Scientist: The target is a predicted transcriptional regulator from Eubacteriales, possibly just one domain, and the binder is a 64-residue minibinder.

Target: MEQDIRSLTGSEWSLMECLWEDSPRSSMQVVSDLKRRVGWSKSTTLTMLRRMASKGLLKSTSEGGTRLYSPNLKREEATAKETKEFLDKVYQGSVSLMMSSMAENRELTQEEIDELYEILRKAEEGQK

Starting binder: MDREEEIRRIRAEIRRLERLADALLRFVDEEPEPTEETEAASALAAFIDRKIEGLQARVRELEQ

In silico complex, binder last:
Amino acid sequence: MEQDIRSLTGSEWSLMECLWEDSPRSSMQVVSDLKRRVGWSKSTTLTMLRRMASKGLLKSTSEGGTRLYSPNLKREEATAKETKEFLDKVYQGSVSLMMSSMAENRELTQEEIDELYEILRKAEEGQK
Amino acid sequence: MDREEEIRRIRAEIRRLERLADALLRFVDEEPEPTEETEAASALAAFIDRKIEGLQARVRELEQ
Repeated sequence: MEQDIRSLTGSEWSLMECLWEDSPRSSMQVVSDLKRRVGWSKSTTLTMLRRMASKGLLKSTSEGGTRLYSPNLKREEATAKETKEFLDKVYQGSVSLMMSSMAENRELTQEEIDELYEILRKAEEGQK
Repeated sequence: MDREEEIRRIRAEIRRLERLADALLRFVDEEPEPTEETEAASALAAFIDRKIEGLQARVRELEQ
């Protein structure tokens, strides 16, 4: 339940990046930023703002008839969908299978293999 | 002082991660169809790319 909120899609991450860098912001400021950064239309941005506020990812206030948005989730608390998908592959044993295959085919040097195992170990430790 | 040293360490980490992600993506590109192994490699490469983005953001903060 709360894991789904913290596991952001790429679109949600793009909008959160805008607000993590500078908030609070009006909807039109966010529209302008996301058009420049990722090419979103106004309607896409406004729809995402409403949905993300409804999901609890954003806080909004109304000041003088202008709605302002702020993040309701710290960057450090957010998990990219890519991170969740990777950890799922670790739990399934698929990463170990990949490592064995790449090592057998000499597609990685021993140093690269060791570095990948270190990344895996750190990712498992960071979950604690 | 410590700031310049920290930036240097972060940039070195970014370079190491980029090389690893490239190796993983080459492995994926050599297979015409998805396999359990290439899906794992793609997932790890995407995870690494996300870490690189965070490190790049940290460098931008330190350079201000």

Where does the binder sit?

Colleague: Its two helices lie against a mostly helical target surface, including Phe86, Met98, Leu116 and Ile119. All structures and binding effects here are computed, not measured.

Scientist: In the binder's second helix, Leu44 packs on target Phe86 and Leu116, and Phe47 on Thr83, Phe86 and Ile119. Does Leu44Phe + Phe47His hurt binding?

Colleague: No, it's predicted to help greatly, making this the best design so far. Phe44 adds target Val95 and Ile119, while His47 keeps only Phe86. The larger ring at 44 probably fills the hydrophobic patch better, though the two mutations share the credit.

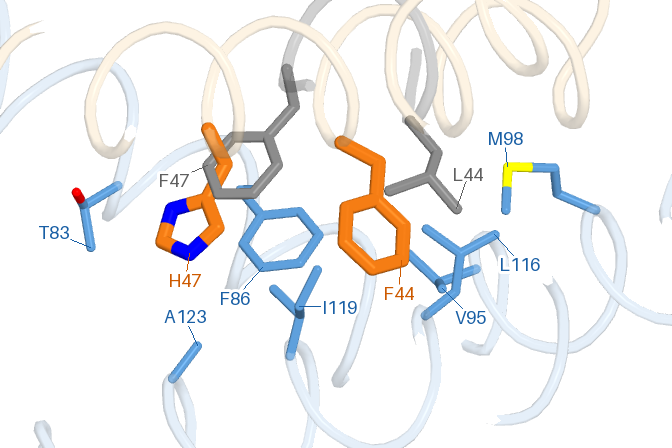
Leu44Phe + Phe47His near target Phe86, Val95, Leu116 and Ile119, with old side chains gray, new ones orange and target residues blue. These views use one predicted model apiece and draw its polar contacts as dashes; a bond that most other predictions lack is treated as absent in the text.

Scientist: Starting from those contacts, does Phe44Leu + His47Met improve binding?

Colleague: No, predicted binding is far worse, and the mutant has no reliable placement. Losing both rings may loosen the fit around target Phe86.

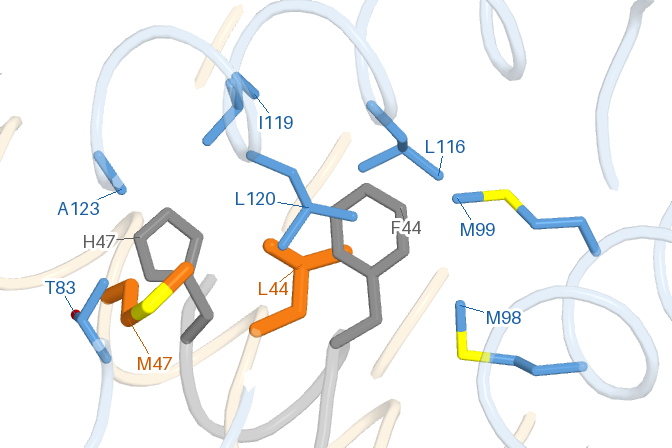
Phe44Leu + His47Met near target Thr83, Leu116 and Ile119.

Scientist: Binder Glu37, also in the second helix, rests on target Leu97 and Met98. Say we engineered Glu37Asn + Phe44Val, again replacing the ring beside Phe86. Gain, loss, or no real change?

Colleague: A large predicted loss. Asn37 hydrogen-bonds to target Ser101, but Leu97 loses its packing. Val44 misses target Leu116 and Ile119, probably being too short to span the patch.

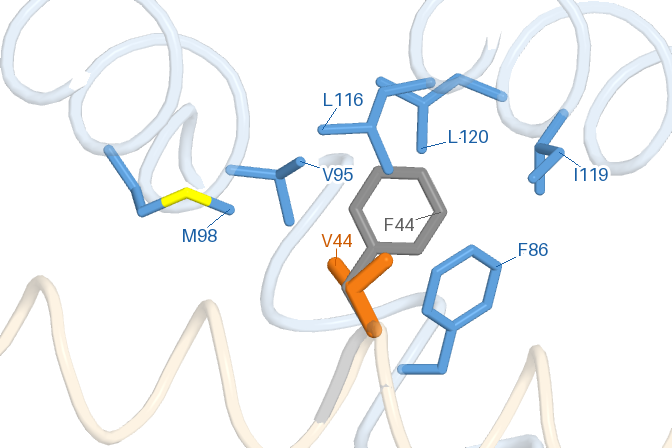
Phe44Val near target Phe86, Val95, Leu116 and Ile119.

Scientist: Binder Glu39 forms a salt bridge with target Lys89, and Ala46 grazes Glu82. What does Glu39Asp + Ala46Lys do to binding?

Colleague: Nothing notable; predicted binding holds steady, so we don't keep it. The shorter Asp39 loses the bridge, and Lys46 only brushes target Ser7, Leu8, Glu82 and Glu85. That bridge may matter little.

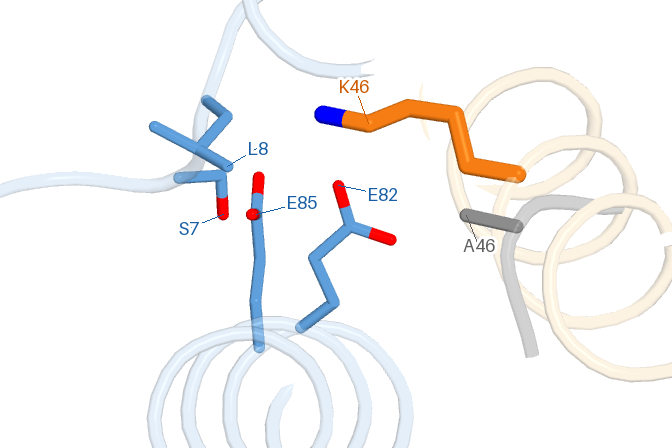
Ala46Lys near target Ser7, Leu8, Glu82 and Glu85.

Scientist: Binder Glu36 hydrogen-bonds to target Ser94 and packs on Leu97; Arg50 lies on Trp13 and pairs with Glu82. Does Glu36His + Arg50His hurt binding?

Colleague: Yes, it's predicted to hurt. His36 hardly reaches Ser94, and His50 keeps the packing without the salt bridge. New contacts, including a hydrogen bond from binder His47 to target Glu82, apparently don't compensate.

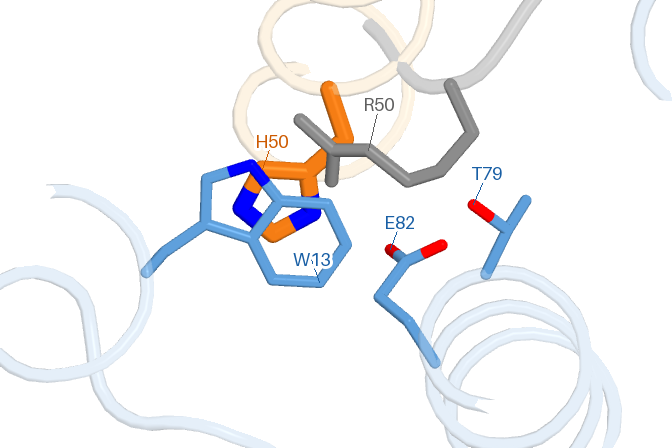
Arg50His near target Trp13, Thr79 and Glu82.

Scientist: Binder Ala43 sits against target Phe86 and Lys89. Does Glu36Met + Ala43Gly, which also changes the Ser94 contact, improve binding?

Colleague: No, predicted binding is much worse, with no dependable pose. Methionine lacks glutamate's polar tip and glycine tends to destabilize helices, so either could be responsible.

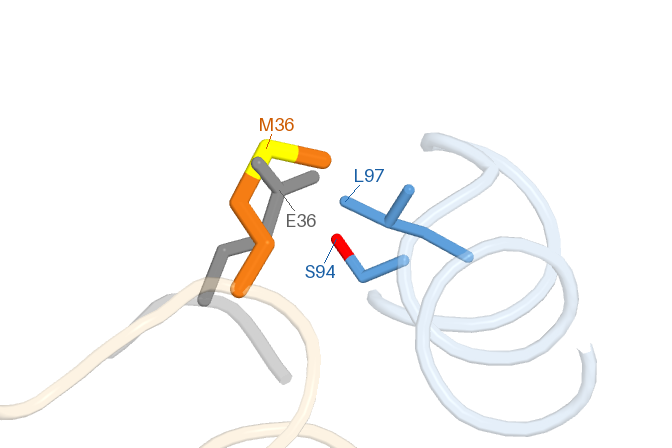
Glu36Met, laid onto the earlier design's pose, near target Ser94 and Leu97.

Scientist: Leu17, in the binder's first helix, just brushes target Ile119. Say we engineered Leu17Phe + Glu36His, again changing Ser94's partner. Gain, loss, or no real change?

Colleague: A large predicted loss, and the binder's placement is uncertain. His36 appeared in a milder loss earlier, so a bulky ring at 17 may add trouble.

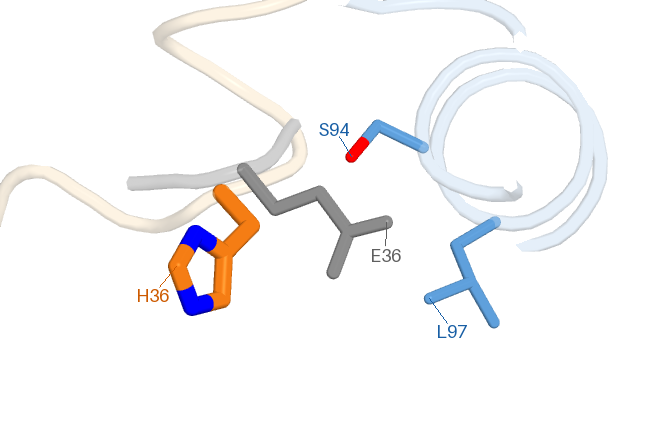
Glu36His near target Ser94 and Leu97.

Scientist: In the second helix, binder Ile48 packs on target Ile119, which Lys51 only grazes. What does Ile48Glu + Lys51Met do to binding?

Colleague: It weakens predicted binding. Glu48 only skims target Leu116 and Ile119, and Met51 adds no packing. A carboxylate probably suits that hydrophobic surface poorly.

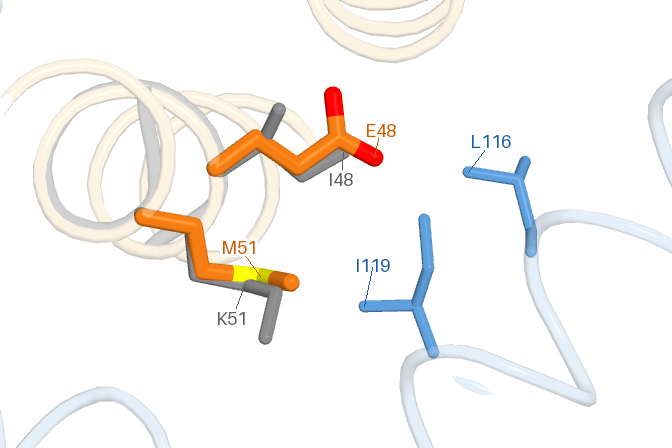
Ile48Glu + Lys51Met near target Leu116 and Ile119.

Scientist: Phe27, in the binder's first helix, lies on target Met102 and Glu107. Does Phe27Trp + Ala43Lys, which also replaces the alanine beside Phe86 and Lys89, hurt binding?

Colleague: Yes, severely in the prediction, with no convincing pose. Lys43 would put a positive charge by target Lys89, and tryptophan may be too large.

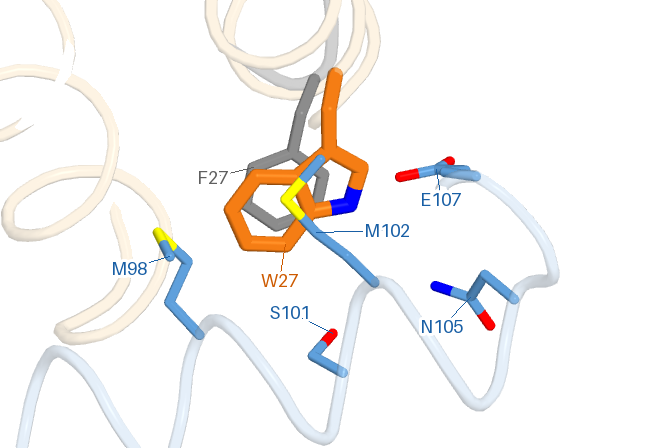
Phe27Trp, laid onto the earlier design's pose, near target Met98, Met102 and Glu107.

Scientist: Binder Ala23, in the same helix, lightly touches target Met102 and Leu108. Does Ala23Met + Glu36Lys, reversing the charge by Ser94, improve binding?

Colleague: No, predicted binding falls sharply. The charge reversal is a suspect, but without a trustworthy pose, contacts can't explain the result.

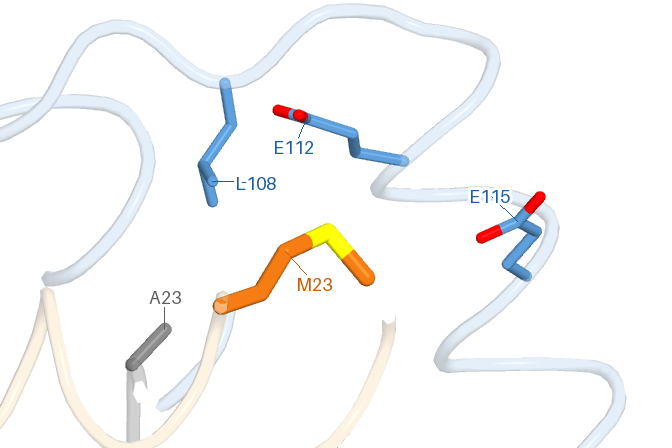
Ala23Met near target Leu108, Glu112 and Glu115.

Scientist: Binder Glu36 and Glu37 together cover target Ser94, Leu97 and Met98. Say we engineered Glu36Tyr + Glu37Tyr. Gain, loss, or no real change?

Colleague: A large predicted loss, with no settled placement. Adjacent bulky rings may not fit against this stretch of target helix.

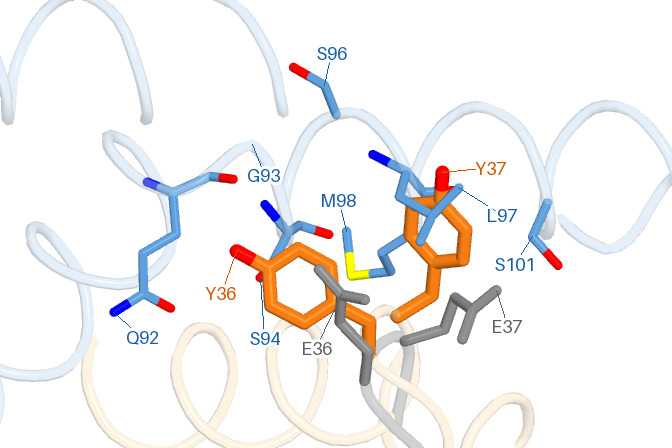
Glu36Tyr + Glu37Tyr, laid onto the earlier design's pose, near target Ser94, Leu97 and Met98.

Scientist: Binder Glu39 still pairs with target Lys89, and Phe44 spans Phe86, Val95, Leu116 and Ile119. What does Glu39Asp + Phe44Leu do to binding?

Colleague: It greatly weakens predicted binding and leaves the pose uncertain. Asp39 was tolerated alongside Lys46, so losing the ring at 44 is the likelier cause.

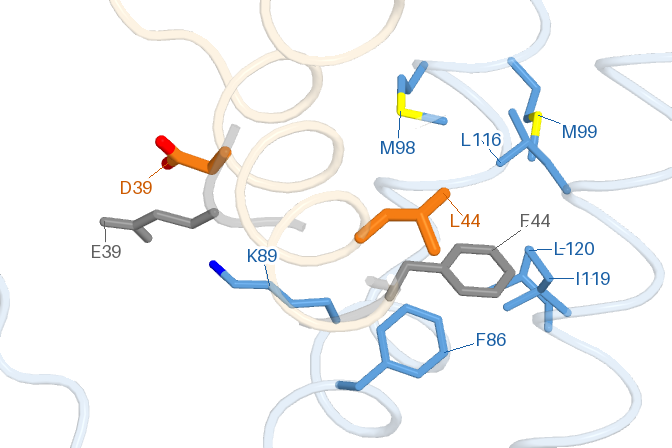
Glu39Asp + Phe44Leu near target Phe86, Lys89, Leu116 and Ile119.

Scientist: Binder Ala41 packs on target Met98, and Ala43 on Phe86 and Lys89. Does Ala41Ser + Ala43Ile hurt binding?

Colleague: Yes, it's predicted to hurt badly, and no reliable pose emerges. Serine puts a hydroxyl by a hydrophobic partner, and branched isoleucine may crowd its neighbors.

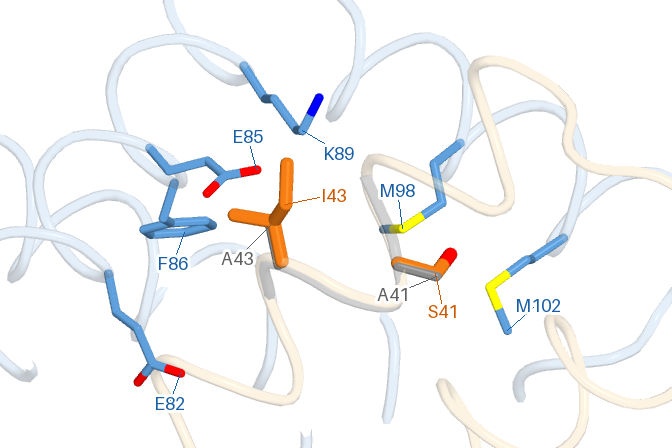
Ala41Ser + Ala43Ile, laid onto the earlier design's pose, near target Phe86, Lys89 and Met98.

Scientist: Further along that helix, binder Glu53 hydrogen-bonds to target Trp13 and packs near the like-charged Glu17. Does Ala43Asp + Glu53Met, again changing Lys89's neighbor, improve binding?

Colleague: Yes, predicted binding improves, making this the best design so far. Asp43 forms a salt bridge with target Lys89, and Met53 packs on Trp13 and Glu17 without the repulsion; either could explain the gain. Binder Phe44 also reaches target Leu120, and His47 hydrogen-bonds to Glu82. Binder Glu36 loses its hydrogen bond and Arg50 its salt bridge, so neither interaction seems essential.

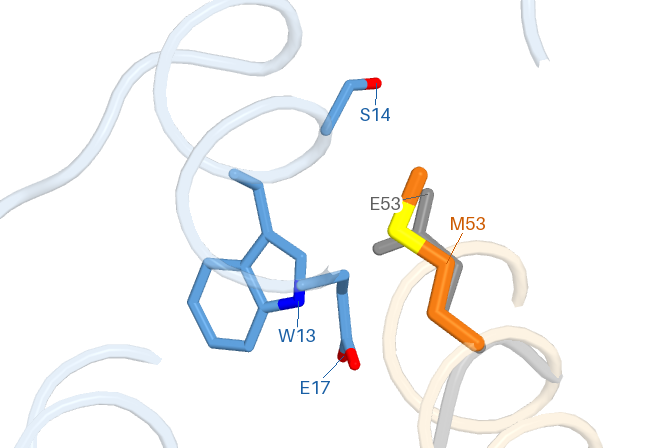
Glu53Met near target Trp13, Ser14 and Glu17, with the old binder laid onto the new pose.

Scientist: Binder Ala23 now grazes target Met102, Leu108 and Glu112, while Ala57, in the second helix, brushes Glu17 and Arg75. Say we engineered Ala23Lys + Ala57Ser. Gain, loss, or no real change?

Colleague: A predicted gain, and this becomes the best design so far. Lys23 packs on target Leu108 and forms a salt bridge with Glu112, while Ser57 hydrogen-bonds to Glu21. Both plausibly help by giving acidic residues a partner.

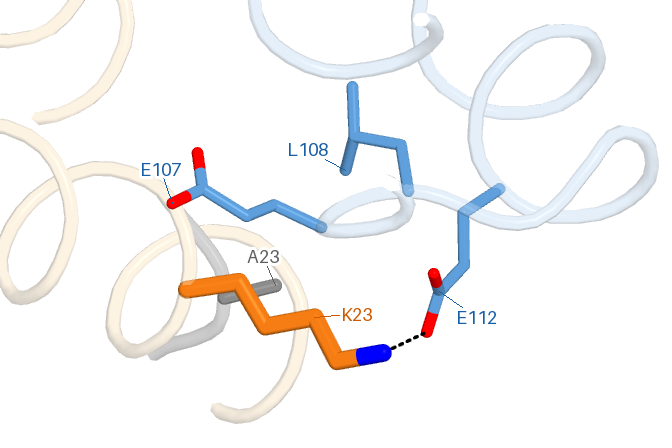
Ala23Lys near target Glu107, Leu108 and Glu112.

Scientist: Binder Glu37 packs on target Leu97 and Met98, and Ala41 on Met98. What does Glu37Arg + Ala41Met do to binding?

Colleague: It sharply weakens predicted binding. Arg37 leaves Leu97 and hydrogen-bonds to target Ser101, while Met41 adds Met102. Target Met98 gains binder Phe44 but loses Leu24, so the extra bulk may disturb the packing, though these contacts don't fully explain so large a drop.

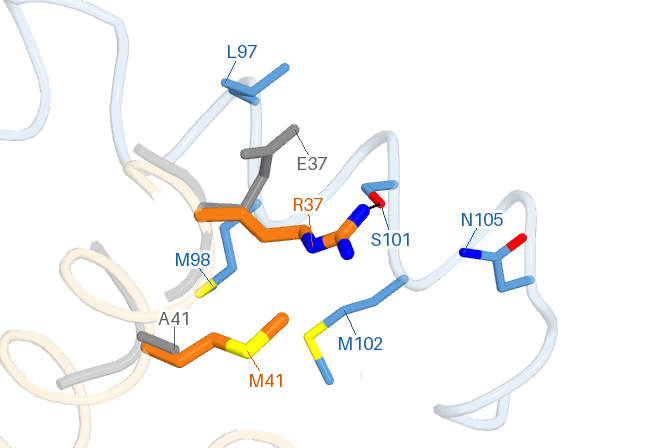
Glu37Arg + Ala41Met near target Leu97, Met98, Ser101 and Met102.

Scientist: Which design is best overall?

Colleague: The one carrying Ala23Lys + Ala43Asp + Leu44Phe + Phe47His + Glu53Met + Ala57Ser. It's predicted to bind far better than the start, with a confidently modelled interface.

Final binder: MDREEEIRRIRAEIRRLERLADKLLRFVDEEPEPTEETEAASDFAAHIDRKIMGLQSRVRELEQ

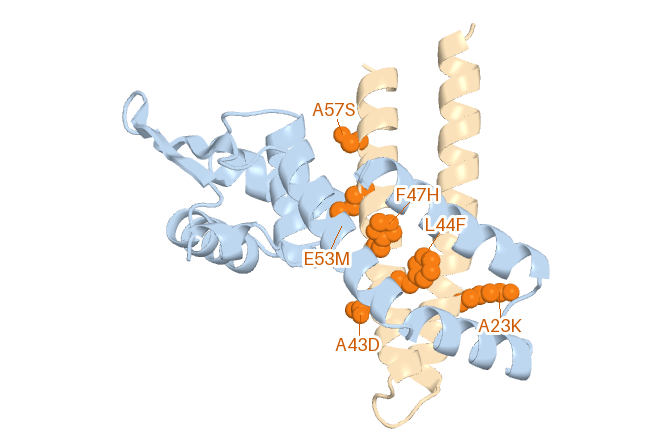
The final complex, with the target pale blue, the binder pale orange and side chains that differ from the start as orange spheres.

Scientist: So what does this target want from a binder?

Colleague: The predictions favor a hydrophobic center, with binder Phe44 spanning target Phe86, Val95, Leu116, Ile119 and Leu120. Binder Leu20, Leu24, Phe27 and Ile48 extend that packing, and small alanines at 40 and 41 sit against target Met98.

Around it, they favor complementary partners: binder Asp43 for target Lys89, Lys23 for Glu112, His47 for Glu82, Ser57 for Glu21, and uncharged Met53 beside Trp13 and Glu17.

They argue against smaller aliphatic residues at binder position 44, an acid at 48, glycine, lysine or isoleucine at 43, and replacing Glu36, Glu37 or Ala41. Since every mutant changed two positions, each single-residue preference remains an inference.